Interviewer: The target is a DUF4258 domain-containing protein from Gammaproteobacteria: MRPDCSSVIFSGHAVTRMFERSITKEEVMKAVALGEVIRFYPDDRPHPSYLMLWKGQGRVLHVVLARDEGTGACYIITVYQPSLEIWDSDYRNRRK

The starting binder is this antibody Fv: VH: QVQLVQSGAEVKKPGSSVKVSCKASGYDFTYHLHHWVRQAPGQGLEWIGVIDPYRDKTAYNQKFKGRATITADKSTSTAYMELSSLRSEDTAVYYCARTENPRDEDVDNNLVWGQGTLVTVSS VL: QIQLTQSPSSLSASVGDRVTITCSASSSVDYMYWYQQKPGKAPKAWIYKTSNLASGVPSRFSGSGSGTDYTLTISSLQPEDFATYYCQQYDGYTLTFGGGTKVEIK

Modelled complex:
């Protein structure tokens, strides 16, 4: 189950986090296009949101995006490299 | 520079209401959670509630449900806390504090505190 | 919902002493946060995610614990360490604070 993004829009928050975390727009676009949806949040406002997992180019990324169901526009909310202090070795589940 | 600046001290009579503001700067207000915490003289820290401006969602400590109202104005990056039916026991320093959005899991998530607002309730 | 119990509520110790403050949660939590507060000032971040020192915190401070039981330790108490220390739990949305531990010089 993949969000069908007609367009991708970067929030100011996402741009700030990408700068702080040295994550490129190219990497985020690959994660959106080729990544795996590991969480879906249908009740998030203003739009339902998705947590995407991308492994590639020696990097592991989590991308949080919200999709406007009316227009198909996807808004990148934040991006980070998941820490094994928080996530299991597959980066799909929180450690417990 | 991440900063939370609160409105000035207030003196109120019992039974009235107070509304404290918290102006944020240096970060994306909408994507962060804003908490309100109070500290009565000589006492510990007591959480009042939180607003998530992105999800338009609030939660309250049960002790304050019905008396506290937390709101946000995204256009001014300002959070508000209103406390009604004031009593002398509500005399405290009221702090706003910010945490990261829960969807952003790879952060230290330290609280960033405002300077505090003294609210005095006396007859 | 989750309650945090700090112990002791106050303590007196001499410069150079090892000081240990405990924080017990009513149910298991993932992380514990610690704040230092001096009179008339807002609390300052001190230890985050159980064991990580906030920026500028001296290495004589340490944090440890898991599940329901957490500690903050000062290996050799210094005069500037007089303050009240609060533990805090964050479940991603709500906050809970411990009652605080006031550290005084003997």
């Amino acid at each position: 189950m993949r969000p069908d993004c007609s367009s991708v829009i970067f929030s100011g928050h996402a741009v700030t986090r990408m700068f702080e975390r040295s994550i490129t727009k190219e990497e985020v676009m690959k994660a959106v296009a080729l990544g795996e949806v590991i969480r879906f949040y249908p009740d998030d406002r203003p739009h339902p949101s998705y947590l995407m997992l991308w492994k590639g180019q020696g990097r592991v990324l989590h991308v949080v995006l919200a999709r406007d169901e009316g227009t198909g526009a996807c808004y990148i909310i934040t991006v980070y490299q998941p820490s094994l202090e928080i996530w299991d070795s597959d980066y799909r589940n929180r450690r417990k | 520079q991440v900063q939370l600046v609160q409105s000035g001290a207030e003196v109120k009579k019992p039974g009235s209401s107070v509304k404290v503001s918290c102006k944020a700067s240096g970060y994306d207000f909408t994507y962060h959670l804003h908490h309100w915490v109070r500290q009565a003289p000589g006492q510990g820290l007591e959480w009042i509630g939180v607003i998530d401006p992105y999800r338009d969602k609030t939660a309250y400590n049960q002790k304050f449900k019905g008396r506290a109202t937390i709101t946000a104005d995204k256009s001014t990056s300002t959070a508000y806390m209103e406390l009604s039916s004031l009593r002398s026991e509500d005399t405290a320093v009221y702090y706003c504090a910010r945490t990261e959005n829960p969807r952003d899991e790879d952060v230290d998530n330290n609280l960033v505190w405002g300077q505090g607002t003294l609210v005095t309730v006396s007859s | 919902q989750i309650q945090l119990t700090q112990s002791p509520s106050s303590l007196s110790a001499s410069v150079g002493d090892r000081v240990t403050i405990t924080c017990s949660a009513s149910s298991s939590v993932d992380y514990m946060y610690w704040y230092q507060q001096k009179p008339g000032k807002a609390p300052k971040a001190w230890i985050y995610k159980t064991s990580n020192l906030a920026s500028g915190v001296p290495s004589r401070f340490s944090g440890s614990g898991s599940g329901t039981d957490y500690t903050l330790t000062i290996s050799s108490l210094q005069p500037e360490d007089f303050a009240t220390y609060y533990c805090q739990q964050y479940d991603g949305y709500t906050l809970t604070f411990g009652g605080g531990t006031k550290v005084e010089i003997k």

Where do they meet?

Designer: Binder residues carry H: or L: for the heavy or light chain, target residues have no prefix, and numbering is sequential along each chain. The heavy-chain loops meet helical H13, R17 and R21, strand residues Y41, V64, I77, T78 and Y80, and loop residues D44, P46, W87 and R94. All structures and binding outcomes here are computed, not measured. Each design is built on and compared with the baseline, the best so far.

Interviewer: What happens with H:Y31Q+L:D30W?

Designer: H:Y31 in CDR-H1 rests against H13 and I77, while L:D30 in CDR-L1 has no consistent target contact. The design ranks worse, and its placement is uncertain. Losing the tyrosine's packing could matter, but so could adding a bulky tryptophan.

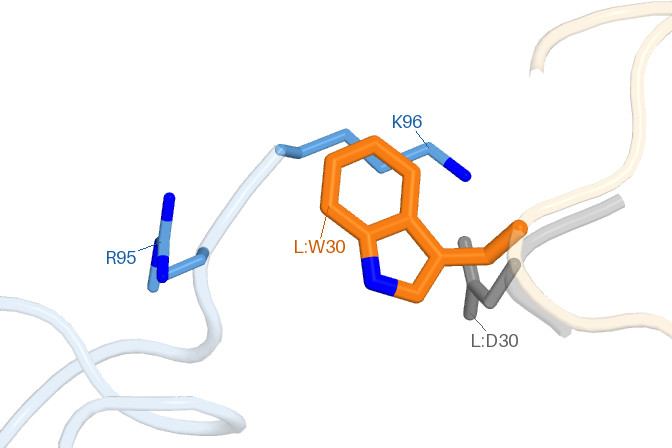
L:D30W is overlaid on the baseline pose near R95 and K96, with the old side chain gray, the new one orange and target residues blue. Throughout, dashed lines are the polar contacts of just the one model drawn; the text counts only contacts that most of the models share.

Interviewer: And H:E100Q?

Designer: H:E100 in CDR-H3 forms a salt bridge with R17. The substitution is predicted to be harmful, and no reliable pose emerges. Glutamine is similar in size but neutral, which suggests the negative charge matters.

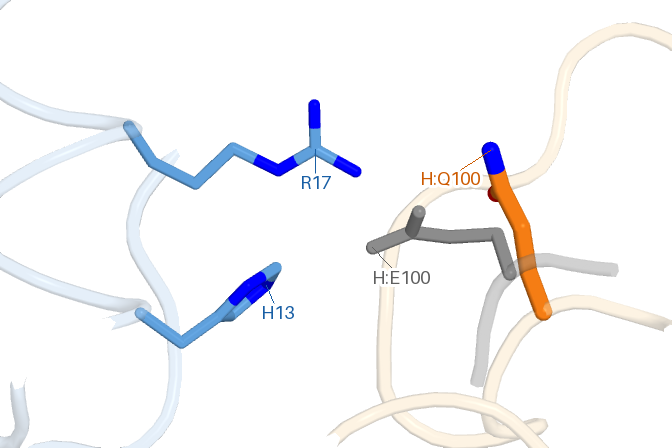
H:E100Q is shown with H13 and R17.

Interviewer: What about H:E105L+H:D106G?

Designer: Both CDR-H3 residues lie against Y80, and H:E105 also touches W87 and pairs with R94. This design ranks better and becomes the baseline. Leucine contacts Y80, I86 and W87, while glycine only grazes R21 and Y80. L:Y31 gains a hydrogen bond to E85, and H:D28 loses one to the H13 backbone. Hydrophobic packing may outweigh the lost salt bridge, though the credit belongs to the pair.

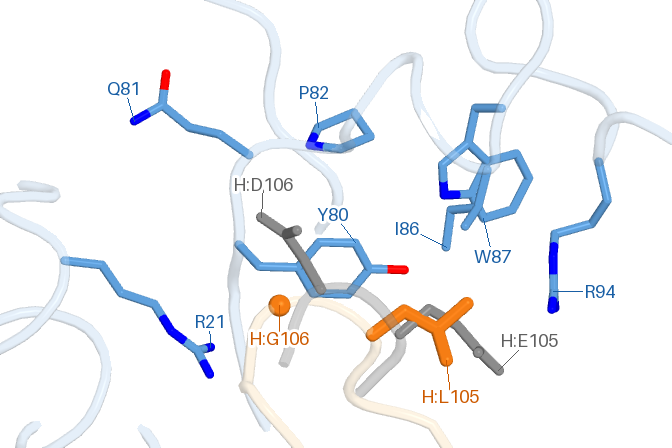
H:E105L+H:D106G is shown with R21, Y80, I86, W87 and R94.

Interviewer: How does H:D104T+H:G106E fare?

Designer: H:D104 in CDR-H3 forms a salt bridge with R21 and both touches and hydrogen-bonds to T78; H:G106 makes little contact. The design ranks far lower, with no dependable pose. Threonine removes a charge and glutamate may crowd the loop, so either could be responsible.

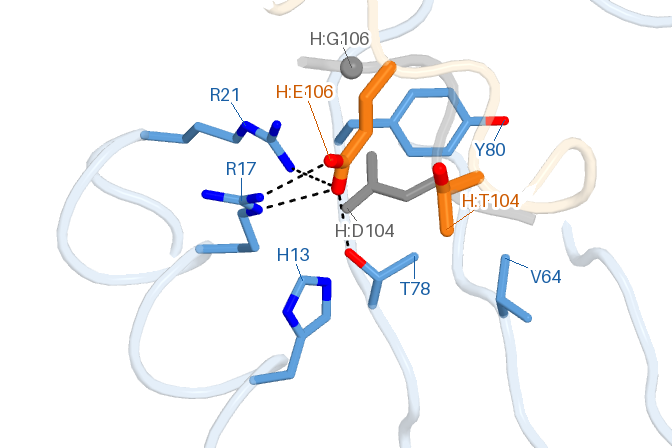
H:D104T+H:G106E appears with R17, R21, T78 and Y80.

Interviewer: What does H:R103W+L:Y31F do?

Designer: H:R103 in CDR-H3 lies along Y41 and V64 and pairs with D44. L:Y31 in CDR-L1 hydrogen-bonds to E85 and touches I86. Together the substitutions are expected to hurt. Tryptophan contacts V64 and I77, phenylalanine contacts E85 and I86, and a hydrogen bond from H:E100 to H13 disappears. The new packing probably fails to repay the lost polar interactions.

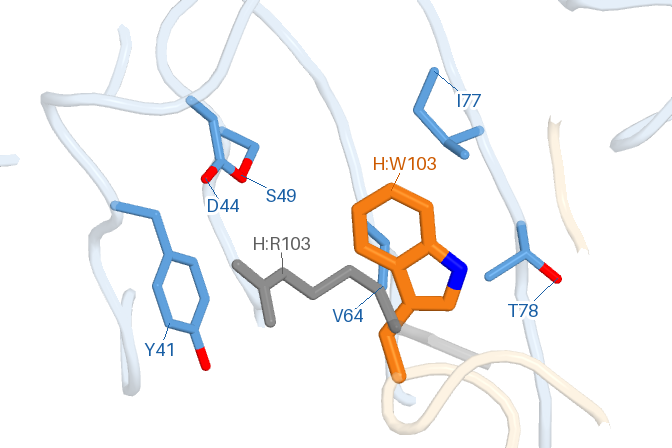
H:R103W is shown with Y41, D44, V64 and I77.

Interviewer: And H:Y31S+H:R103V?

Designer: The tyrosine covers H13 and I77, and the arginine reaches Y41, V64 and D44. This design is predicted to bind far more weakly and cannot be placed with confidence. Both replacements are much shorter and may leave those surfaces uncovered, but their effects cannot be separated.

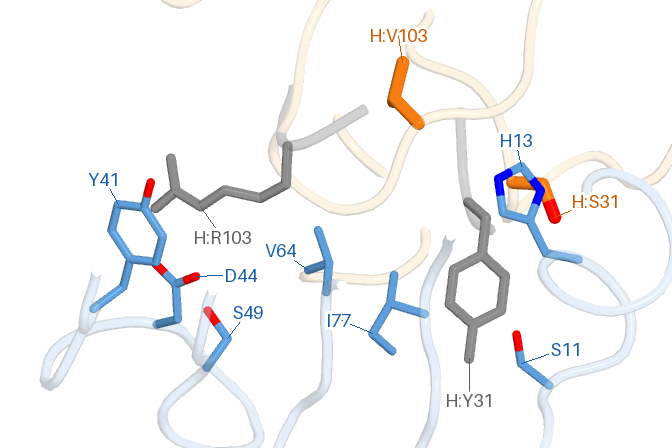
H:Y31S+H:R103V is overlaid on the baseline pose with H13, Y41, D44, V64 and I77.

Interviewer: What about H:L105V?

Designer: The leucine sits against Y80, I86 and W87. Valine ranks lower. It keeps Y80 and W87 but loses I86, and the bond between H:E100 and H13 also goes. Being hydrophobic seems insufficient here without leucine's reach.

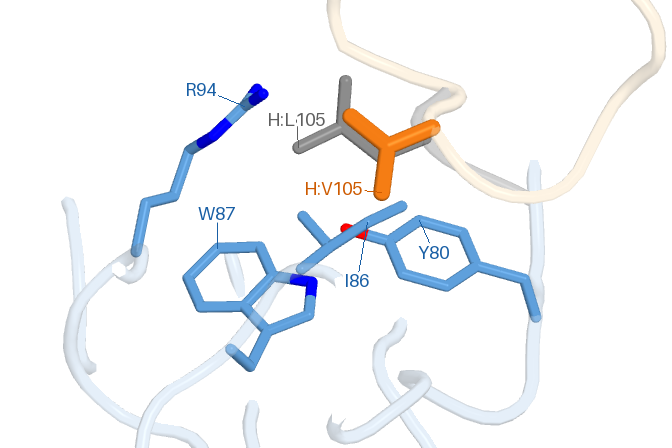
H:L105V appears with Y80, I86, W87 and R94.

Interviewer: How does L:Y31F+L:Y90N compare?

Designer: L:Y31 bonds to E85 and touches I86, while L:Y90 in CDR-L3 has no persistent target contact. The pair ranks higher and is carried forward. Phenylalanine, lacking the hydroxyl, gives up the hydrogen bond and rests against E85 and I86; asparagine makes no steady contact either. These contacts do not explain the gain, and neither substitution is isolated.

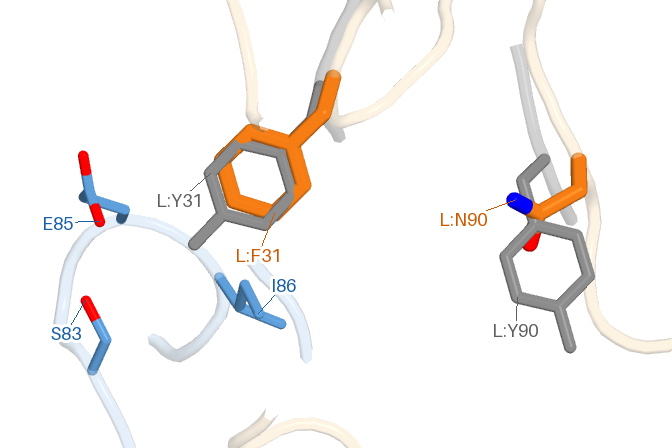
L:Y31F+L:Y90N is shown with S83, E85 and I86.

Interviewer: What happens with H:Y31D+H:N101D?

Designer: In this baseline H:Y31 contacts S11, H13 and I77, and H:N101 in CDR-H3 just brushes I77. The design ranks far worse, and its binding geometry is unresolved. Replacing a packed ring with a small charged group is a plausible cause, though this pair alone cannot show that.

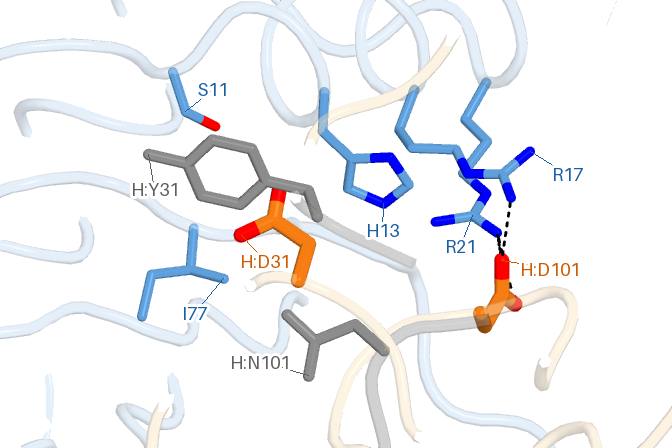
H:Y31D+H:N101D appears with S11, H13, R17, R21 and I77.

Interviewer: And H:V107T?

Designer: H:V107 in CDR-H3 has only glancing contact with R17 and R21. Threonine is predicted to be helpful and joins the baseline. It hardly touches R21 itself, but the neighboring H:G106 backbone gains a hydrogen bond to that arginine. A polar side chain of similar shape may let the loop settle more comfortably beside these charges.

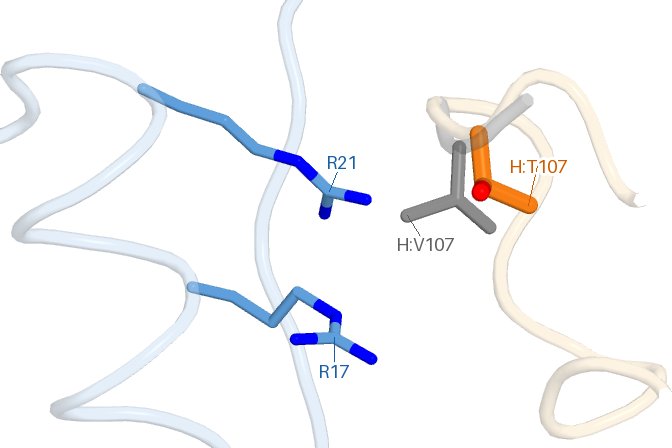
H:V107T is shown with R17 and R21.

Interviewer: What does H:D104E+H:L105Q do?

Designer: The aspartate engages R21 and T78, and the leucine Y80, I86 and W87. The design is predicted to bind more weakly. Glutamate keeps the aspartate's contacts and adds a hydrogen bond to H13. Glutamine touches Y80, P82 and I86 and hydrogen-bonds to W87 and the backbones of Q81 and S83. However, H:G106 loses its bond to R21, and L:F31 its contact with E85. The added bonds may not offset those losses and the cost of taking polar groups out of water.

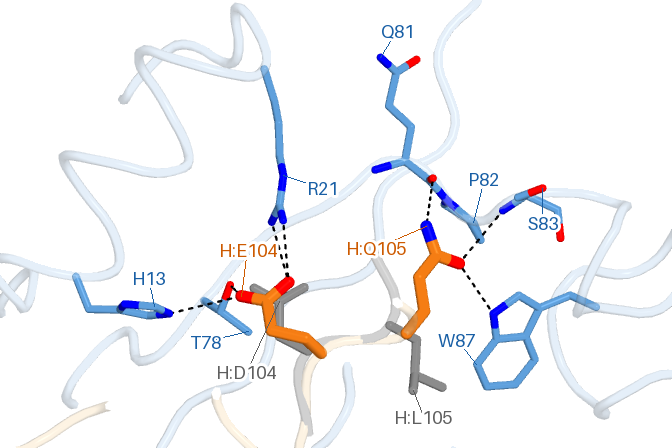
H:D104E+H:L105Q appears with H13, R21, T78, Q81, S83 and W87.

Interviewer: How about H:Y54F+H:D104L?

Designer: H:Y54 in CDR-H2 leans on P46 and I77, while H:D104 holds R21 and T78. The pair is expected to hurt greatly, and no trustworthy pose results. Leucine can form neither the salt bridge nor the side-chain hydrogen bond, a likely cause, although the missing tyrosine hydroxyl could contribute.

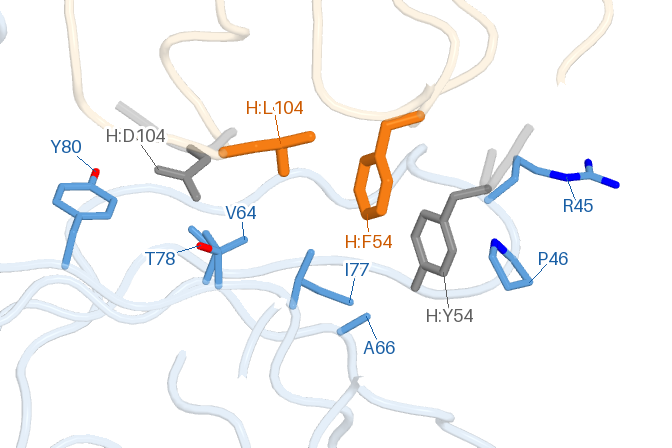
H:Y54F+H:D104L is shown with P46, V64, I77, T78 and Y80.

Interviewer: And H:Y31D by itself?

Designer: The ring lies against H13 and I77. Aspartate ranks far lower and leaves the complex poorly defined. This substitution is thus enough for a large drop, probably because a short carboxylate cannot replace a broad aromatic surface beside I77.

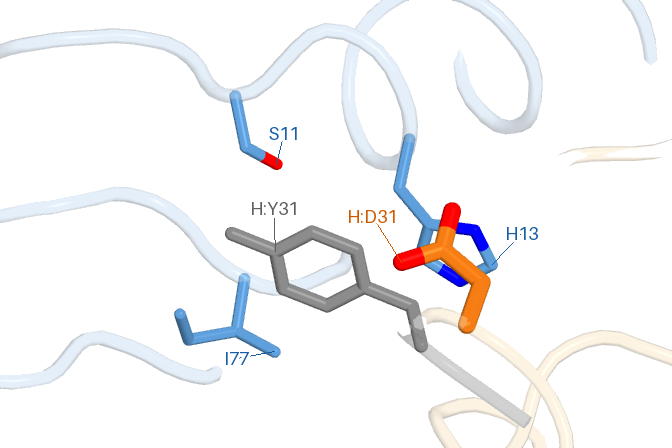
H:Y31D is overlaid on the baseline pose with S11, H13 and I77.

Interviewer: What about H:D104R?

Designer: The aspartate pairs with R21 and bonds to T78. Arginine is predicted to be very harmful, with no clear docking arrangement. A long, positive side chain near R17 and R21 probably brings both repulsion and crowding.

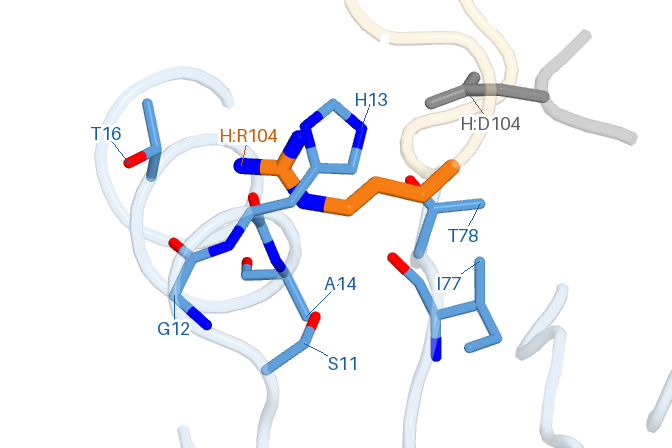
H:D104R is overlaid on the baseline pose with S11, H13, T16, I77 and T78.

Interviewer: How does H:E100W fare?

Designer: Here the glutamate hydrogen-bonds to H13 and forms a salt bridge with R17. Tryptophan ranks far worse, and its contacts cannot be read reliably. Like glutamine it removes the charge, and its bulk may add a further penalty.

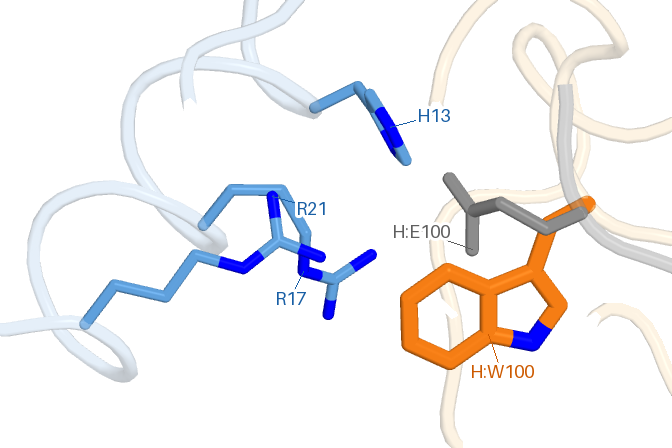
H:E100W appears with H13, R17 and R21.

Interviewer: And H:N101D by itself?

Designer: The asparagine only skims I77. Aspartate is expected to help and enters the baseline. It skims I77 too, so its contacts offer no explanation, though extra negative charge might suit the region around R17 and R21. This also points to H:Y31D as the likely problem in their earlier pairing.

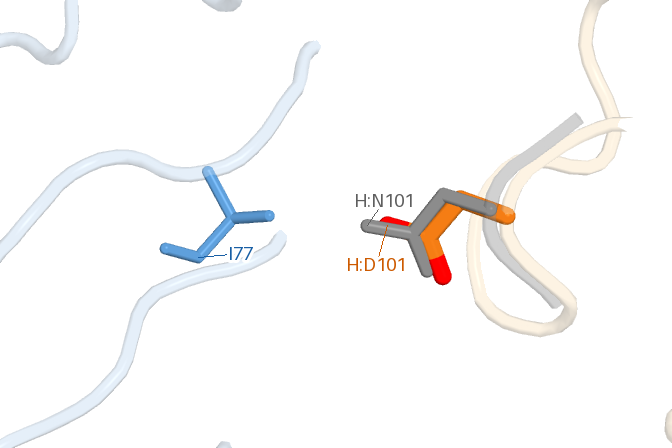
H:N101D is shown with I77.

Interviewer: What happens with H:R103M?

Designer: The arginine lies against Y41 and V64 and forms a salt bridge with D44. The methionine design is predicted to bind far more weakly. It keeps the packing but not the salt bridge. Elsewhere H:R55 loses contact with R45 and L:K49 loses its salt bridge to E85, while H:D28 gains contact with H13. The pairing with D44 appears important, perhaps also for positioning other loops.

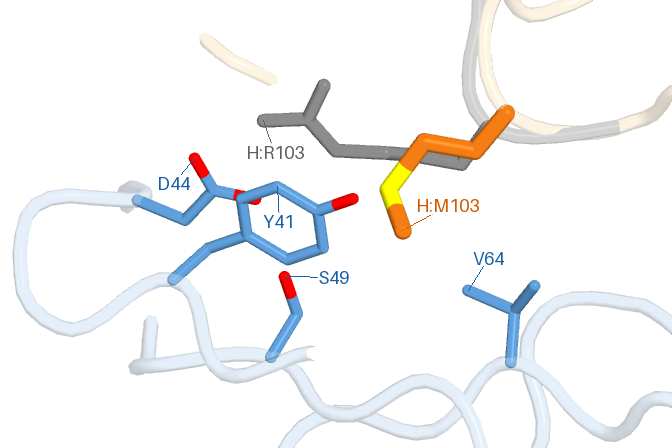
H:R103M appears with Y41, D44, S49 and V64.

Interviewer: What about H:D104I+L:K49R?

Designer: H:D104 now pairs with both R17 and R21 and bonds to T78, while L:K49 in CDR-L2 pairs with E85. The design ranks far lower, without a credible pose. L:K49R preserves charge whereas H:D104I removes it, making isoleucine the likelier cause, though it is not isolated.

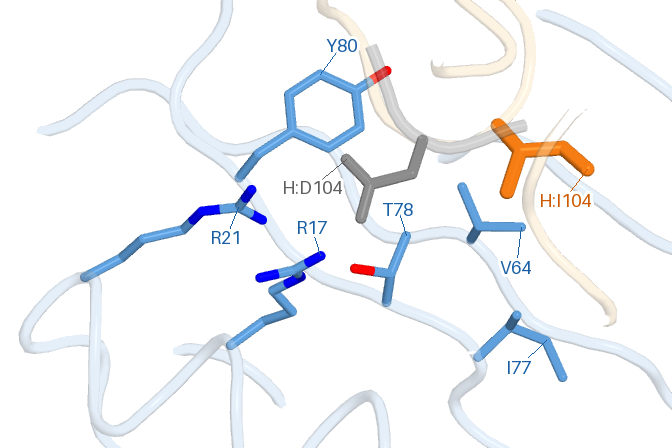
H:D104I is shown with R17, R21, V64, I77, T78 and Y80.

Interviewer: Which design is best overall?

Designer: The one carrying H:N101D+H:E105L+H:D106G+H:V107T+L:Y31F+L:Y90N. It ranks far better than the start, and its interface is predicted with confidence. Its sequence is: VH: QVQLVQSGAEVKKPGSSVKVSCKASGYDFTYHLHHWVRQAPGQGLEWIGVIDPYRDKTAYNQKFKGRATITADKSTSTAYMELSSLRSEDTAVYYCARTEDPRDLGTDNNLVWGQGTLVTVSS VL: QIQLTQSPSSLSASVGDRVTITCSASSSVDFMYWYQQKPGKAPKAWIYKTSNLASGVPSRFSGSGSGTDYTLTISSLQPEDFATYYCQQNDGYTLTFGGGTKVEIK

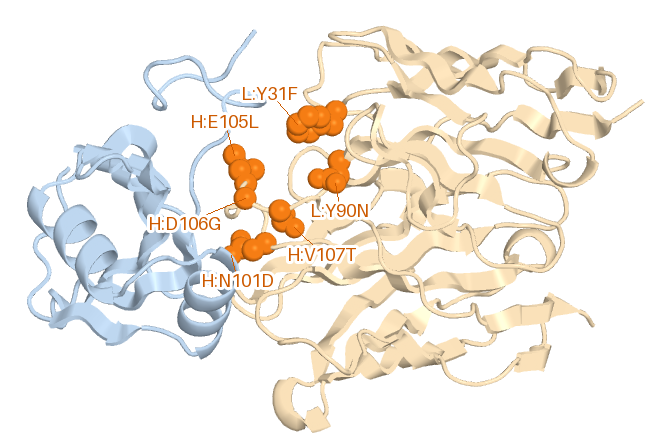
The whole final complex is shown with the target pale blue, the binder pale orange and side chains that differ from the start as orange spheres.

Interviewer: What does this target want from a binder?

Designer: The predictions favor a CDR-H3 that matches the target's charges: an acid at H:100 for R17, arginine at H:103 for D44, and aspartate at H:104 for R17, R21 and the T78 hydroxyl. Around these they favor packing, with tyrosine at H:31 against H13 and I77, and leucine at H:105 spanning Y80, I86 and W87.

Aspartate at H:101 and threonine at H:107 are each predicted to help despite little direct contact, whereas H:G106, L:F31 and L:N90 are supported only in combinations. The modelled interface also includes H:H32 with R17, H:Y54 with P46 and I77, H:R55 with D44, L:K49 with E85 and L:D30 with R94, though their individual worth is unknown.

The predictions argue against removing or reversing the central charges, replacing H:Y31 with a smaller polar residue, or shortening H:L105. Extra hydrogen bonds alone do not ensure a higher rank.